Biochemist: A phenylalanine sits on a helix of the target, its ring within reach of a binder. What are the two proteins?

Structural biologist: The target is an ANTAR domain-containing protein from Streptomyces, and the binder is a nanobody, numbered sequentially along its chain. Every structure and effect on binding here is computed, not measured.

Biochemist: The target's sequence is MALSGLSGCPSLEPLSVTDLAQDVRRLCAENERLQRALTADAVRNQAVGVLAVLGRVTAEDACRVLREVAQRTGTGLDDLAAGVVRFAQGGDLPDEELGELRRVLDRFTGDARGQEQATTGT

The starting nanobody is QVQLVESGGGLVQAGGSLRLSCAASRSIPGIFSMGWYRQAPGKQRELVADIIFNGSPKYADSVKGRFTIARDNAKNTAYLQMNSLKPEDTAVYYCNAQLSLTRSDELWGQGTQVTVSS

Backbone model:
């Protein structure tokens, strides 16, 4: 494709077809990025809801549990969240991740007199 | 106050079959898991099988292929089908239910004797 020269001082009045095409590509890419972010956020919120129900904790505490387990297992937060949602739907969750969910949840439950979690919790 | 009621134990010859049932004494919301533990004289209680709310079962290695666990969520009832029974399966079998993901929310049955004669 031949490049049009930029001789002279182009005015603001007409946008070139090339400038418009570049703007459309940028906006489409930004739209795709925003759509992916919304989808990831929705999956994380779904996982928080699942953990709140299964662990009988608040959504705020379930959110903290999800983040801490991701950090402790080295699993990406979004991957763990998707795994939790699949688990609720009948899928498998690796025993390591399920075990860490249980251990971390035990620190947030108000059951059992604080259950020596300061000495035995993980 | 909810209790677990076990039934189906007894005496059976080696190679035989038994089916255990465990039901909650009244309806309770969403049980996370139901399962069976067993304890032989002089031994620690060990997991036999459990099944979580989504239908996924887990078995002890010693019973895989011989025992099958199922649950009926509408009835809050679990069933353990025990086939090809061996004398080493002789134990008291206890039903367990976990009401949430944490272990502090659990119920135990009173136990039912299973005796397998050679």
């Amino acid at each position: 494709m031949a490049l049009s020269g930029l001789s002279g001082c182009p005015s603001l009045e007409p946008l070139s077809v090339t400038d418009l095409a570049q703007d459309v590509r940028r906006l489409c890419a930004e739209n795709e990025r925003l759509q992916r972010a919304l989808t990831a956020d929705a999956v994380r919120n779904q996982a928080v809801g699942v953990l709140a129900v299964l662990g009988r904790v608040t959504a705020e505490d379930a959110c903290r549990v999800l983040r801490e387990v991701a950090q402790r297992t080295g699993t990406g937060l979004d991957d763990l969240a998707a795994g939790v949602v699949r688990f609720a739907q009948g899928g498998d969750l690796p025993d390591e991740e399920l075990g860490e969910l249980r251990r971390v949840l035990d620190r947030f439950t108000g059951d059992a007199r604080g259950q020596e979690q300061a000495t035995t919790g993980t | 106050q909810v209790q677990l009621v076990e039934s189906g134990g007894g005496l059976v010859q080696a190679g035989g079959s038994l089916r255990l049932s465990c039901a909650a004494s009244r309806s309770i919301p969403g049980i996370f898991s139901m399962g069976w533990y067993r304890q032989a004289p002089g031994k620690q209680r060990e997991l036999v099988a459990d099944i979580i709310f989504n239908g996924s079962p887990k078995y002890a290695d010693s019973v895989k292929g011989r025992f099958t666990i199922a649950r009926d969520n509408a009835k809050n009832t679990a069933y353990l089908q025990m086939n090809s029974l061996k004398p080493e399966d002789t134990a008291v079998y206890y039903c367990n239910a976990q009401l949430s993901l944490t272990r502090s929310d659990e119920l135990w049955g009173q136990g039912t004797q299973v005796t397998v004669s050679s």

Imagine alanine in place of the binder's Leu101, in CDR3. How does affinity compare?

Structural biologist: Predicted affinity is lower, with no reliable pose. The leucine packs against the target's Leu54, Arg102 and Leu105, while its backbone hydrogen-bonds to the first two. A methyl group probably leaves that hydrophobic patch underfilled.

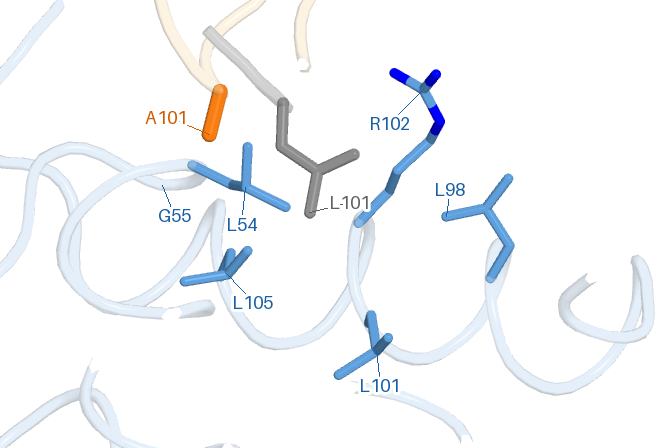
Alanine in place of binder Leu101, overlaid on the earlier pose near target Leu54 and Leu105, with the old side chain gray, the new orange and target residues blue. Dashes in these pictures mark polar contacts in a single prediction; the description keeps to bonds found in a majority of the models.

Biochemist: With glutamine in place of Leu101, do we lose affinity?

Structural biologist: Yes, predicted affinity falls, and the pose is again uncertain. Glutamine has the length, but its polar amide presumably suits the target's leucines poorly.

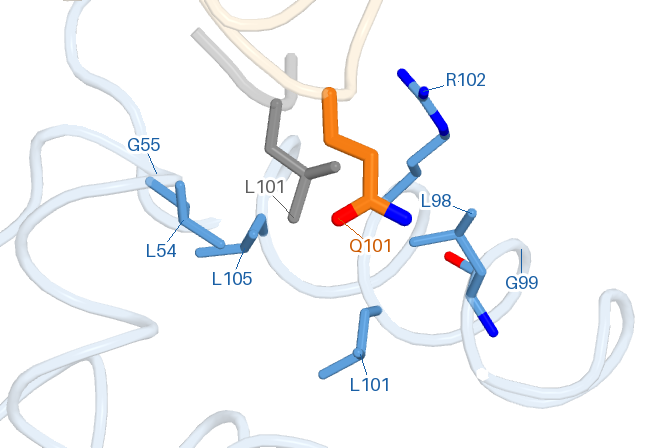
Glutamine in place of binder Leu101, overlaid on the earlier pose near target Leu54, Arg102 and Leu105.

Biochemist: Tell me if proline in place of Phe32, with arginine in place of Ser100, compromises binding.

Structural biologist: Yes, modelled binding is compromised, and no dependable pose emerges. Phe32, in CDR1, packs against the target's Phe87, and Ser100 against its Arg56. Losing the ring or bringing two positive charges together could each be responsible.

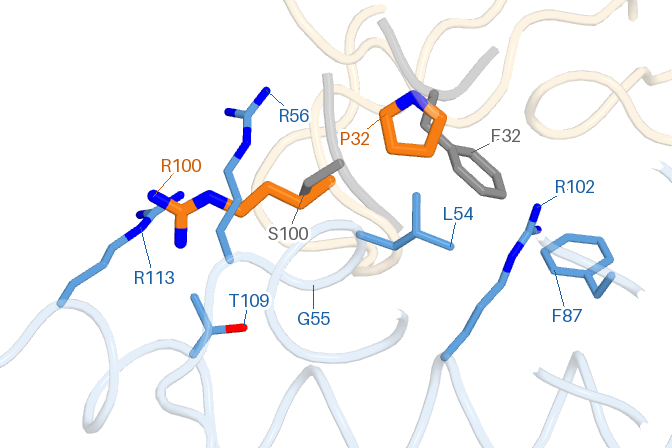
Proline and arginine in place of binder Phe32 and Ser100, with target Phe87 and Arg56.

Biochemist: Describe the variant with threonine in place of Ser100 and methionine in place of Leu101.

Structural biologist: It is predicted to bind more tightly, and becomes the best design so far. Threonine still rests against the target's Arg56. Methionine keeps leucine's contacts and also reaches the target's Leu51 and Leu101. A longer, flexible hydrophobic chain may fill the patch better, though neither substitution is isolated.

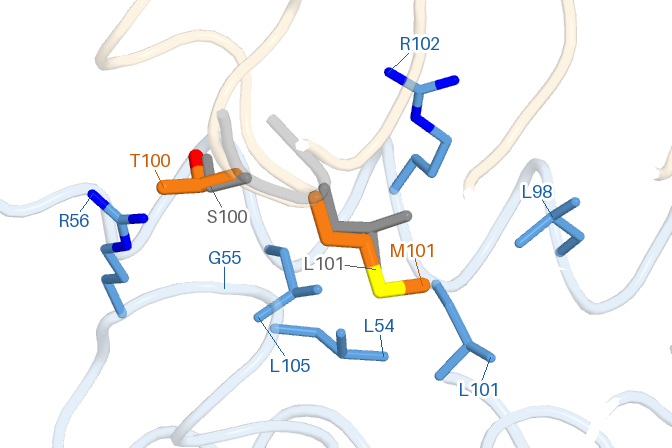
Threonine and methionine in place of binder Ser100 and Leu101, with target Leu54, Arg56 and Leu105.

Biochemist: Suppose that design has threonine in place of its Arg103. How does affinity compare?

Structural biologist: It is computed to be lower, with the pose unresolved. The arginine hydrogen-bonds to the target's Asp106 through its backbone, which threonine could also do, so the contacts don't explain this.

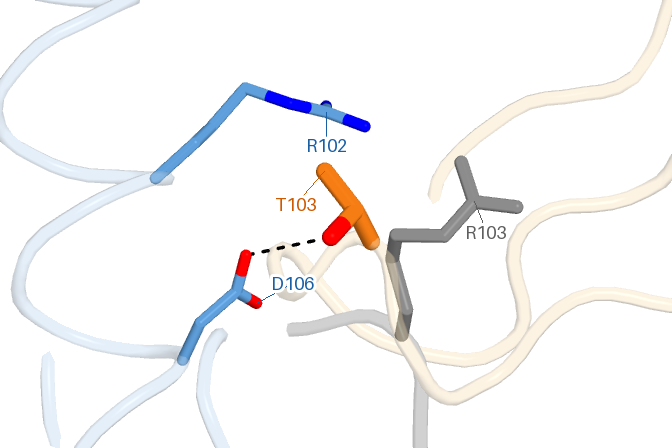
Threonine in place of binder Arg103, with target Arg102 and Asp106.

Biochemist: Do we lose affinity with serine in place of both Thr100 and Thr102?

Structural biologist: No, predicted affinity is kept, and the best design so far stands. Ser100 still lies against the target's Arg56. Ser102 trades packing on the target's Leu105 for hydrogen bonds to its Asp106 and Thr109, plus packing on the latter, perhaps an even exchange.

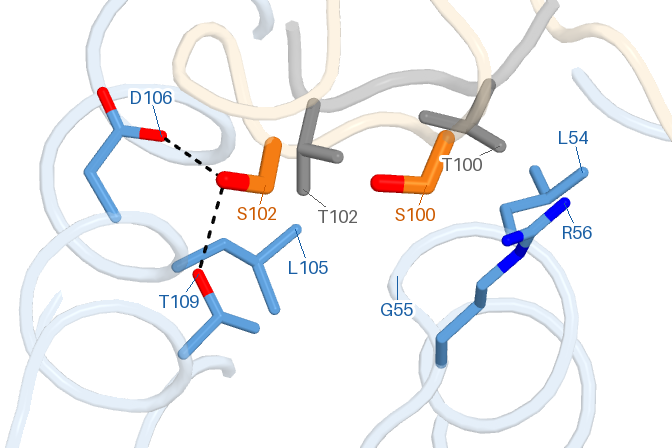
Serine in place of binder Thr100 and Thr102, with target Arg56, Leu105, Asp106 and Thr109.

Biochemist: Does tyrosine in place of both Gln98 and Ser104 compromise binding?

Structural biologist: Yes, severely in the prediction, leaving no credible pose. Gln98 hydrogen-bonds to the target's Arg102, while Ser104 only grazes its Thr109. The lost bond or the bulk of either ring might be the cause.

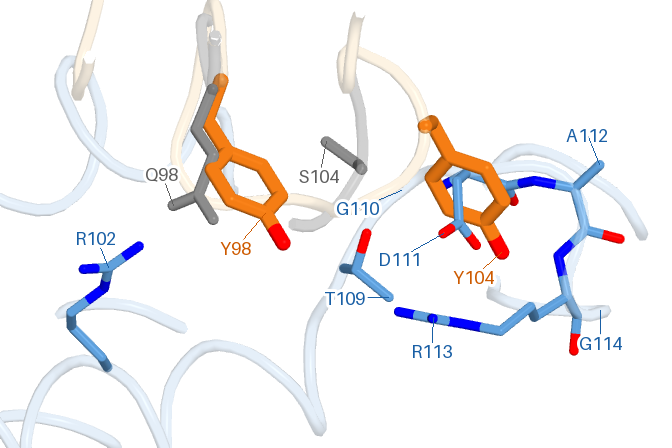
Tyrosine in place of binder Gln98 and Ser104, overlaid on the earlier pose near target Arg102 and Thr109.

Biochemist: How does the variant with asparagine in place of Ser56 and serine in place of Thr102 bind?

Structural biologist: More tightly, by prediction, so both are carried forward. In CDR2, Ser56 hardly reaches the target's Asp92, whereas the longer asparagine hydrogen-bonds to it and to the backbone of neighbouring Gly90 and Gly91. Ser102 leaves the target's Leu105, bonding to Asp106 and packing on Thr109. That serine was part of a neutral pair earlier, which points to asparagine without proving it.

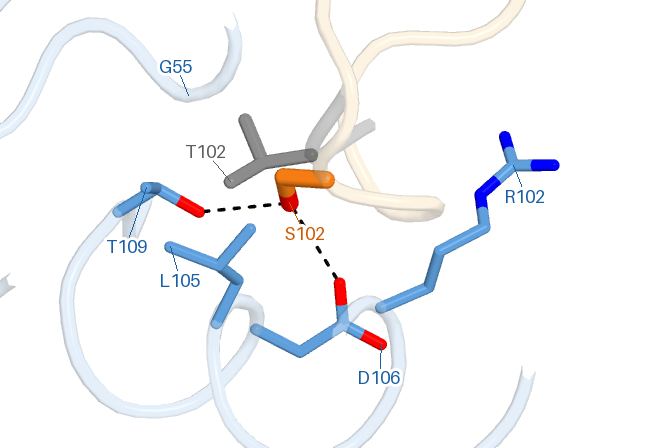
Serine in place of binder Thr102, with target Leu105, Asp106 and Thr109.

Biochemist: Imagine lysine in place of Leu99 and histidine in place of Arg103. What happens to affinity?

Structural biologist: Predicted affinity is far lower, with no trustworthy pose. Leu99 just brushes the target's Arg56, which might repel a lysine. The binder's Arg103 packs on the target's Arg102 and bonds through its backbone to Asp106, and histidine may disturb that. The two effects can't be separated.

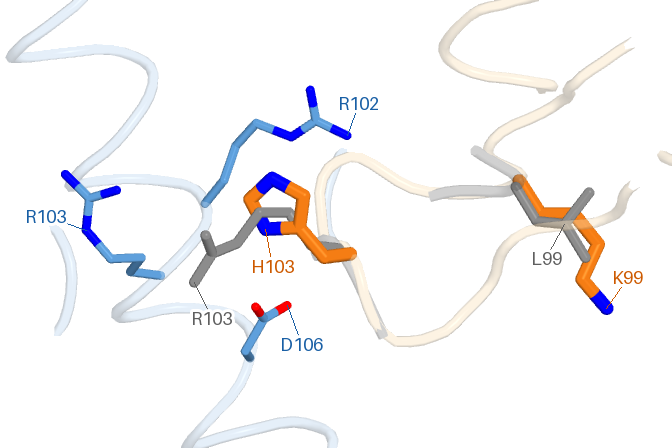
Lysine and histidine in place of binder Leu99 and Arg103, with target Arg102, Arg103 and Asp106.

Biochemist: If we put lysine in place of Ser104, do we lose affinity?

Structural biologist: No, we are predicted to gain it, and the lysine stays. Serine only skims the target's Asp106 and Thr109. Lysine packs against Asp106 and hydrogen-bonds to its backbone, so extra reach probably helps. No salt bridge appears.

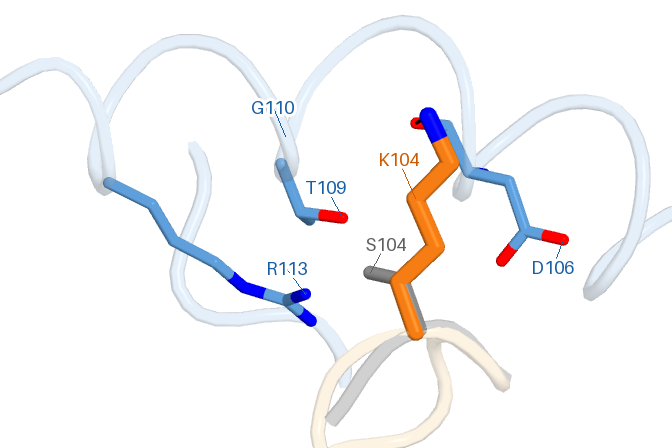
Lysine in place of binder Ser104, with target Asp106 and Thr109.

Biochemist: Tell me if phenylalanine in place of Thr100, with lysine in place of Ser102, compromises binding.

Structural biologist: Yes, modelled binding is much weaker, and the pose is undetermined. Thr100 sits against the target's Gly55 and Arg56, and Ser102 hydrogen-bonds to its Asp106 and Thr109. Either large replacement could crowd these close contacts.

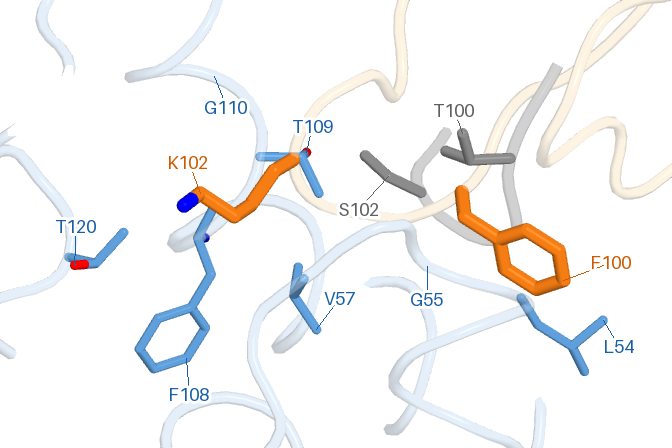
Phenylalanine and lysine in place of binder Thr100 and Ser102, overlaid on the earlier pose near target Gly55 and Thr109.

Biochemist: Describe threonine in place of Arg103, this time in the present best design.

Structural biologist: It is expected to bind about as well, and isn't adopted. Threonine keeps the packing on the target's Arg102 and the backbone bond to Asp106, adds packing and another bond to Asp106, and removes a positive charge near the target's own Arg103. The binder's Lys58 also gains a salt bridge to the target's Asp95. This substitution hurt earlier, so its effect apparently depends on the surrounding design.

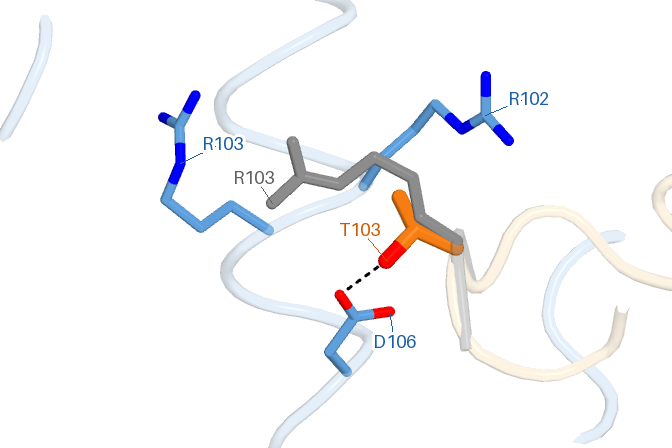
Threonine in place of binder Arg103, with target Arg102, Arg103 and Asp106.

Biochemist: Imagine only tryptophan in place of Met101. How does affinity compare?

Structural biologist: Predicted affinity is far lower, with no convincing pose. Methionine nestles among the target's Leu51, Leu54, Leu101 and Leu105, where a broad, rigid indole probably cannot fit. Taken with alanine and glutamine, this suggests a pocket selective for both size and hydrophobicity.

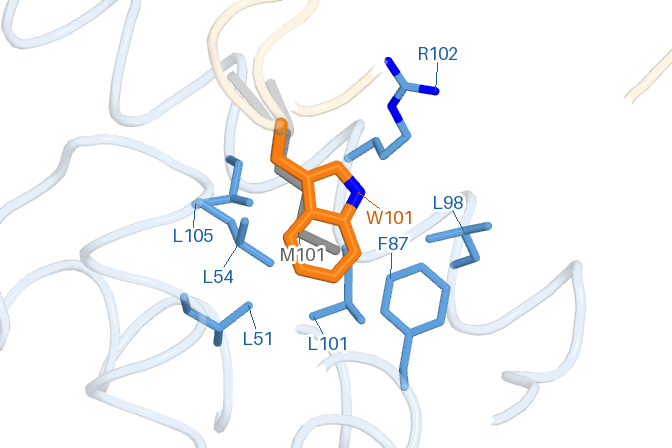
Tryptophan in place of binder Met101, with target Leu51, Leu54, Leu101 and Leu105.

Biochemist: Does leucine in place of Ile52 cost affinity?

Structural biologist: No, computed affinity rises, making this the best design so far. Both CDR2 side chains pack on the target's Phe87, and the binder's Asn56 actually loses its bond to the target's Gly90. Leucine's branching may fit the ring better, but the contacts don't show why.

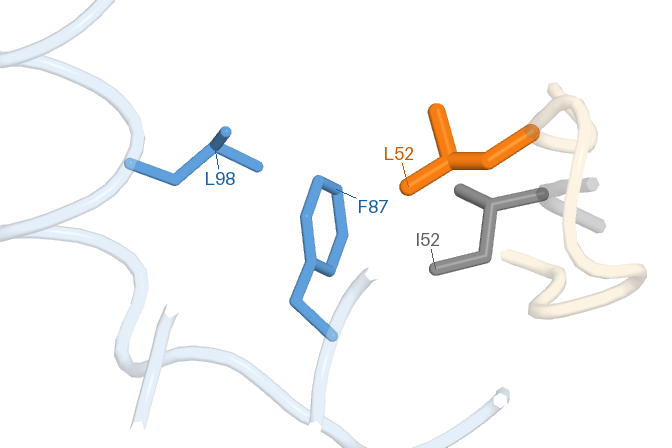
Leucine in place of binder Ile52, with target Phe87 and Leu98.

Biochemist: Is binding compromised by leucine in place of Phe53?

Structural biologist: Yes, it is predicted to weaken. The ring spans the target's Leu54, Phe87 and Ala88, while leucine makes only glancing contact with Leu54. The binder's Asn54 gains packing on Phe87, apparently too little to replace a broad aromatic face.

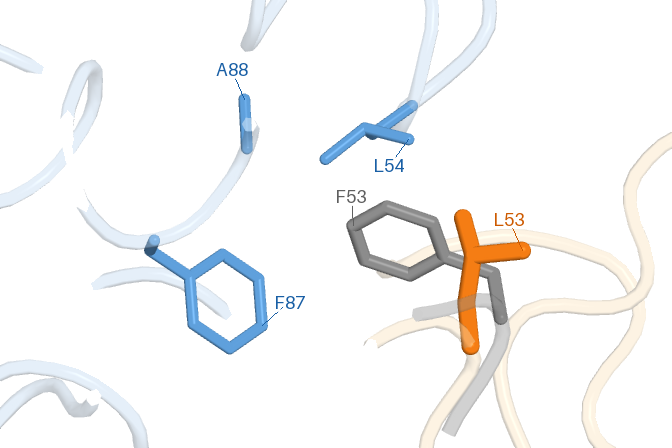
Leucine in place of binder Phe53, with target Leu54, Phe87 and Ala88.

Biochemist: Describe the variant with glycine in place of Ser102 and tyrosine in place of Arg103.

Structural biologist: It binds more tightly in the prediction, and both are kept. Glycine gives up serine's bond to the target's Asp106 and packing on Thr109. Tyrosine loses arginine's salt bridge and packing with Asp106, but retains the backbone bond and lies against the target's Arg102 and Arg103 without repelling them. The binder's Lys104 gains a backbone bond to Asp106, while its Met101 stops packing on Arg102. Charge relief or loop flexibility may contribute, though threonine also removed that charge without a gain.

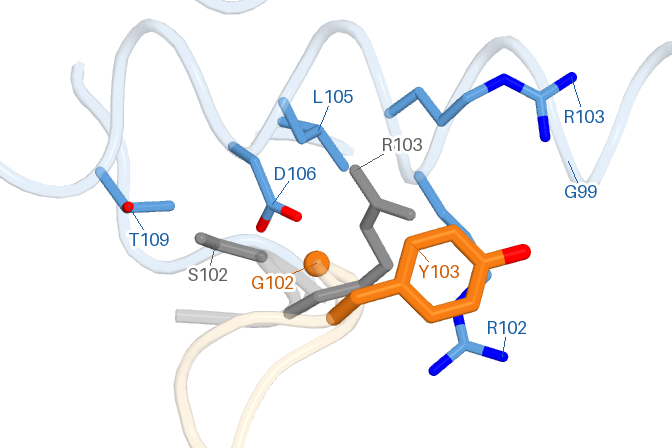
Glycine and tyrosine in place of binder Ser102 and Arg103, with target Arg102, Arg103 and Asp106.

Biochemist: Suppose the only difference is alanine in place of Phe32. How does affinity compare?

Structural biologist: It is predicted to be far lower, and the pose becomes unreliable. The ring packs on both Phe87 and Arg102 of the target, a span alanine presumably cannot cover.

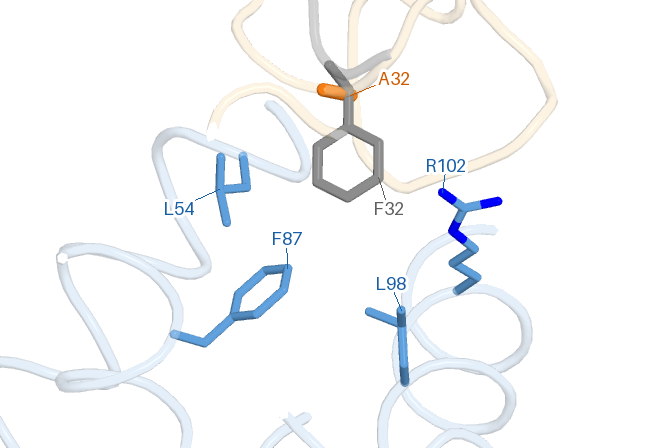
Alanine in place of binder Phe32, with target Phe87 and Arg102.

Biochemist: With leucine in place of Pro29 and asparagine in place of Leu99, do we lose affinity?

Structural biologist: Yes, modelled affinity falls sharply. The pose shifts, and the binder's Phe32 picks up the target's Leu54. Pro29's backbone hydrogen-bonds to the target's Arg56, which leucine scarcely contacts. Neither residue at binder position 99 touches the target consistently. Either substitution might alter the shape of its loop.

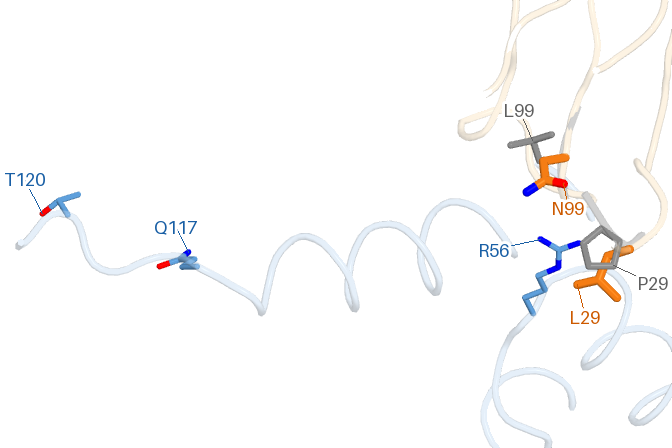
Leucine and asparagine in place of binder Pro29 and Leu99, with target Arg56.

Biochemist: Tell me if leucine in place of Gln98 compromises binding.

Structural biologist: Yes, predicted binding is weaker. Leucine cannot make glutamine's hydrogen bond to the target's Arg102, and the binder's Lys104 loses a backbone bond to the target's Asp106. Extra packing by the binder's Phe32, Met101 and Tyr103 seems not to compensate.

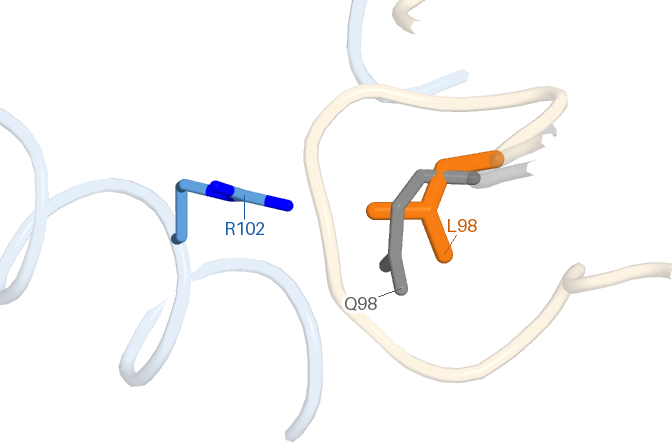
Leucine in place of binder Gln98, with target Arg102.

Biochemist: Which design comes out best overall?

Structural biologist: The one carrying Leu52, Asn56, Thr100, Met101, Gly102, Tyr103 and Lys104. It is predicted to bind far better than the start, with a confidently modelled interface. Its sequence is QVQLVESGGGLVQAGGSLRLSCAASRSIPGIFSMGWYRQAPGKQRELVADILFNGNPKYADSVKGRFTIARDNAKNTAYLQMNSLKPEDTAVYYCNAQLTMGYKDELWGQGTQVTVSS

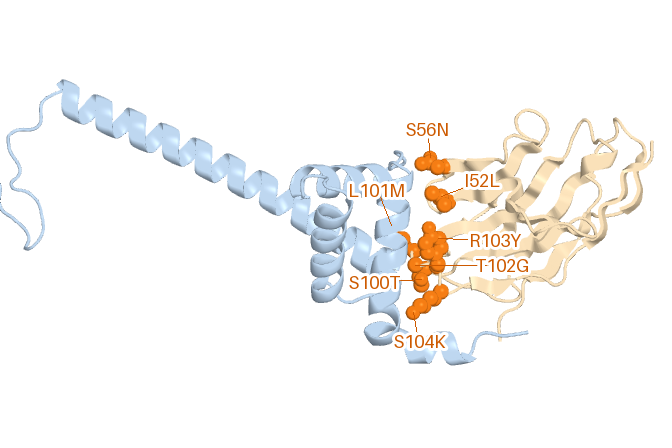
The whole final complex, with the target pale blue, the binder pale orange and side chains that differ from the start as orange spheres.

Biochemist: So what does this target want from a binder?

Structural biologist: The predictions favor a hydrophobic centre. The target's Phe87 takes the binder's aromatic Phe32 and Phe53, with Leu52 alongside. Its leucine pocket suits a medium-sized, flexible side chain such as the binder's Met101.

Around that centre, they favor polar partners: the binder's Asn54 and Asn56 for the target's Gly91 region, Gln98 for its Arg102, and Lys104 for its Asp106. The best design also keeps binder positions 100 and 102 small, with an uncharged Tyr103 against the target's arginines, though that evidence comes from paired substitutions.

They disfavor shrinking either phenylalanine, making Gln98 hydrophobic, or putting a tiny, polar or very bulky residue at binder position 101. Less certainly, they argue against large side chains at the binder's 100 and 102, and against replacing its Pro29 or Leu99.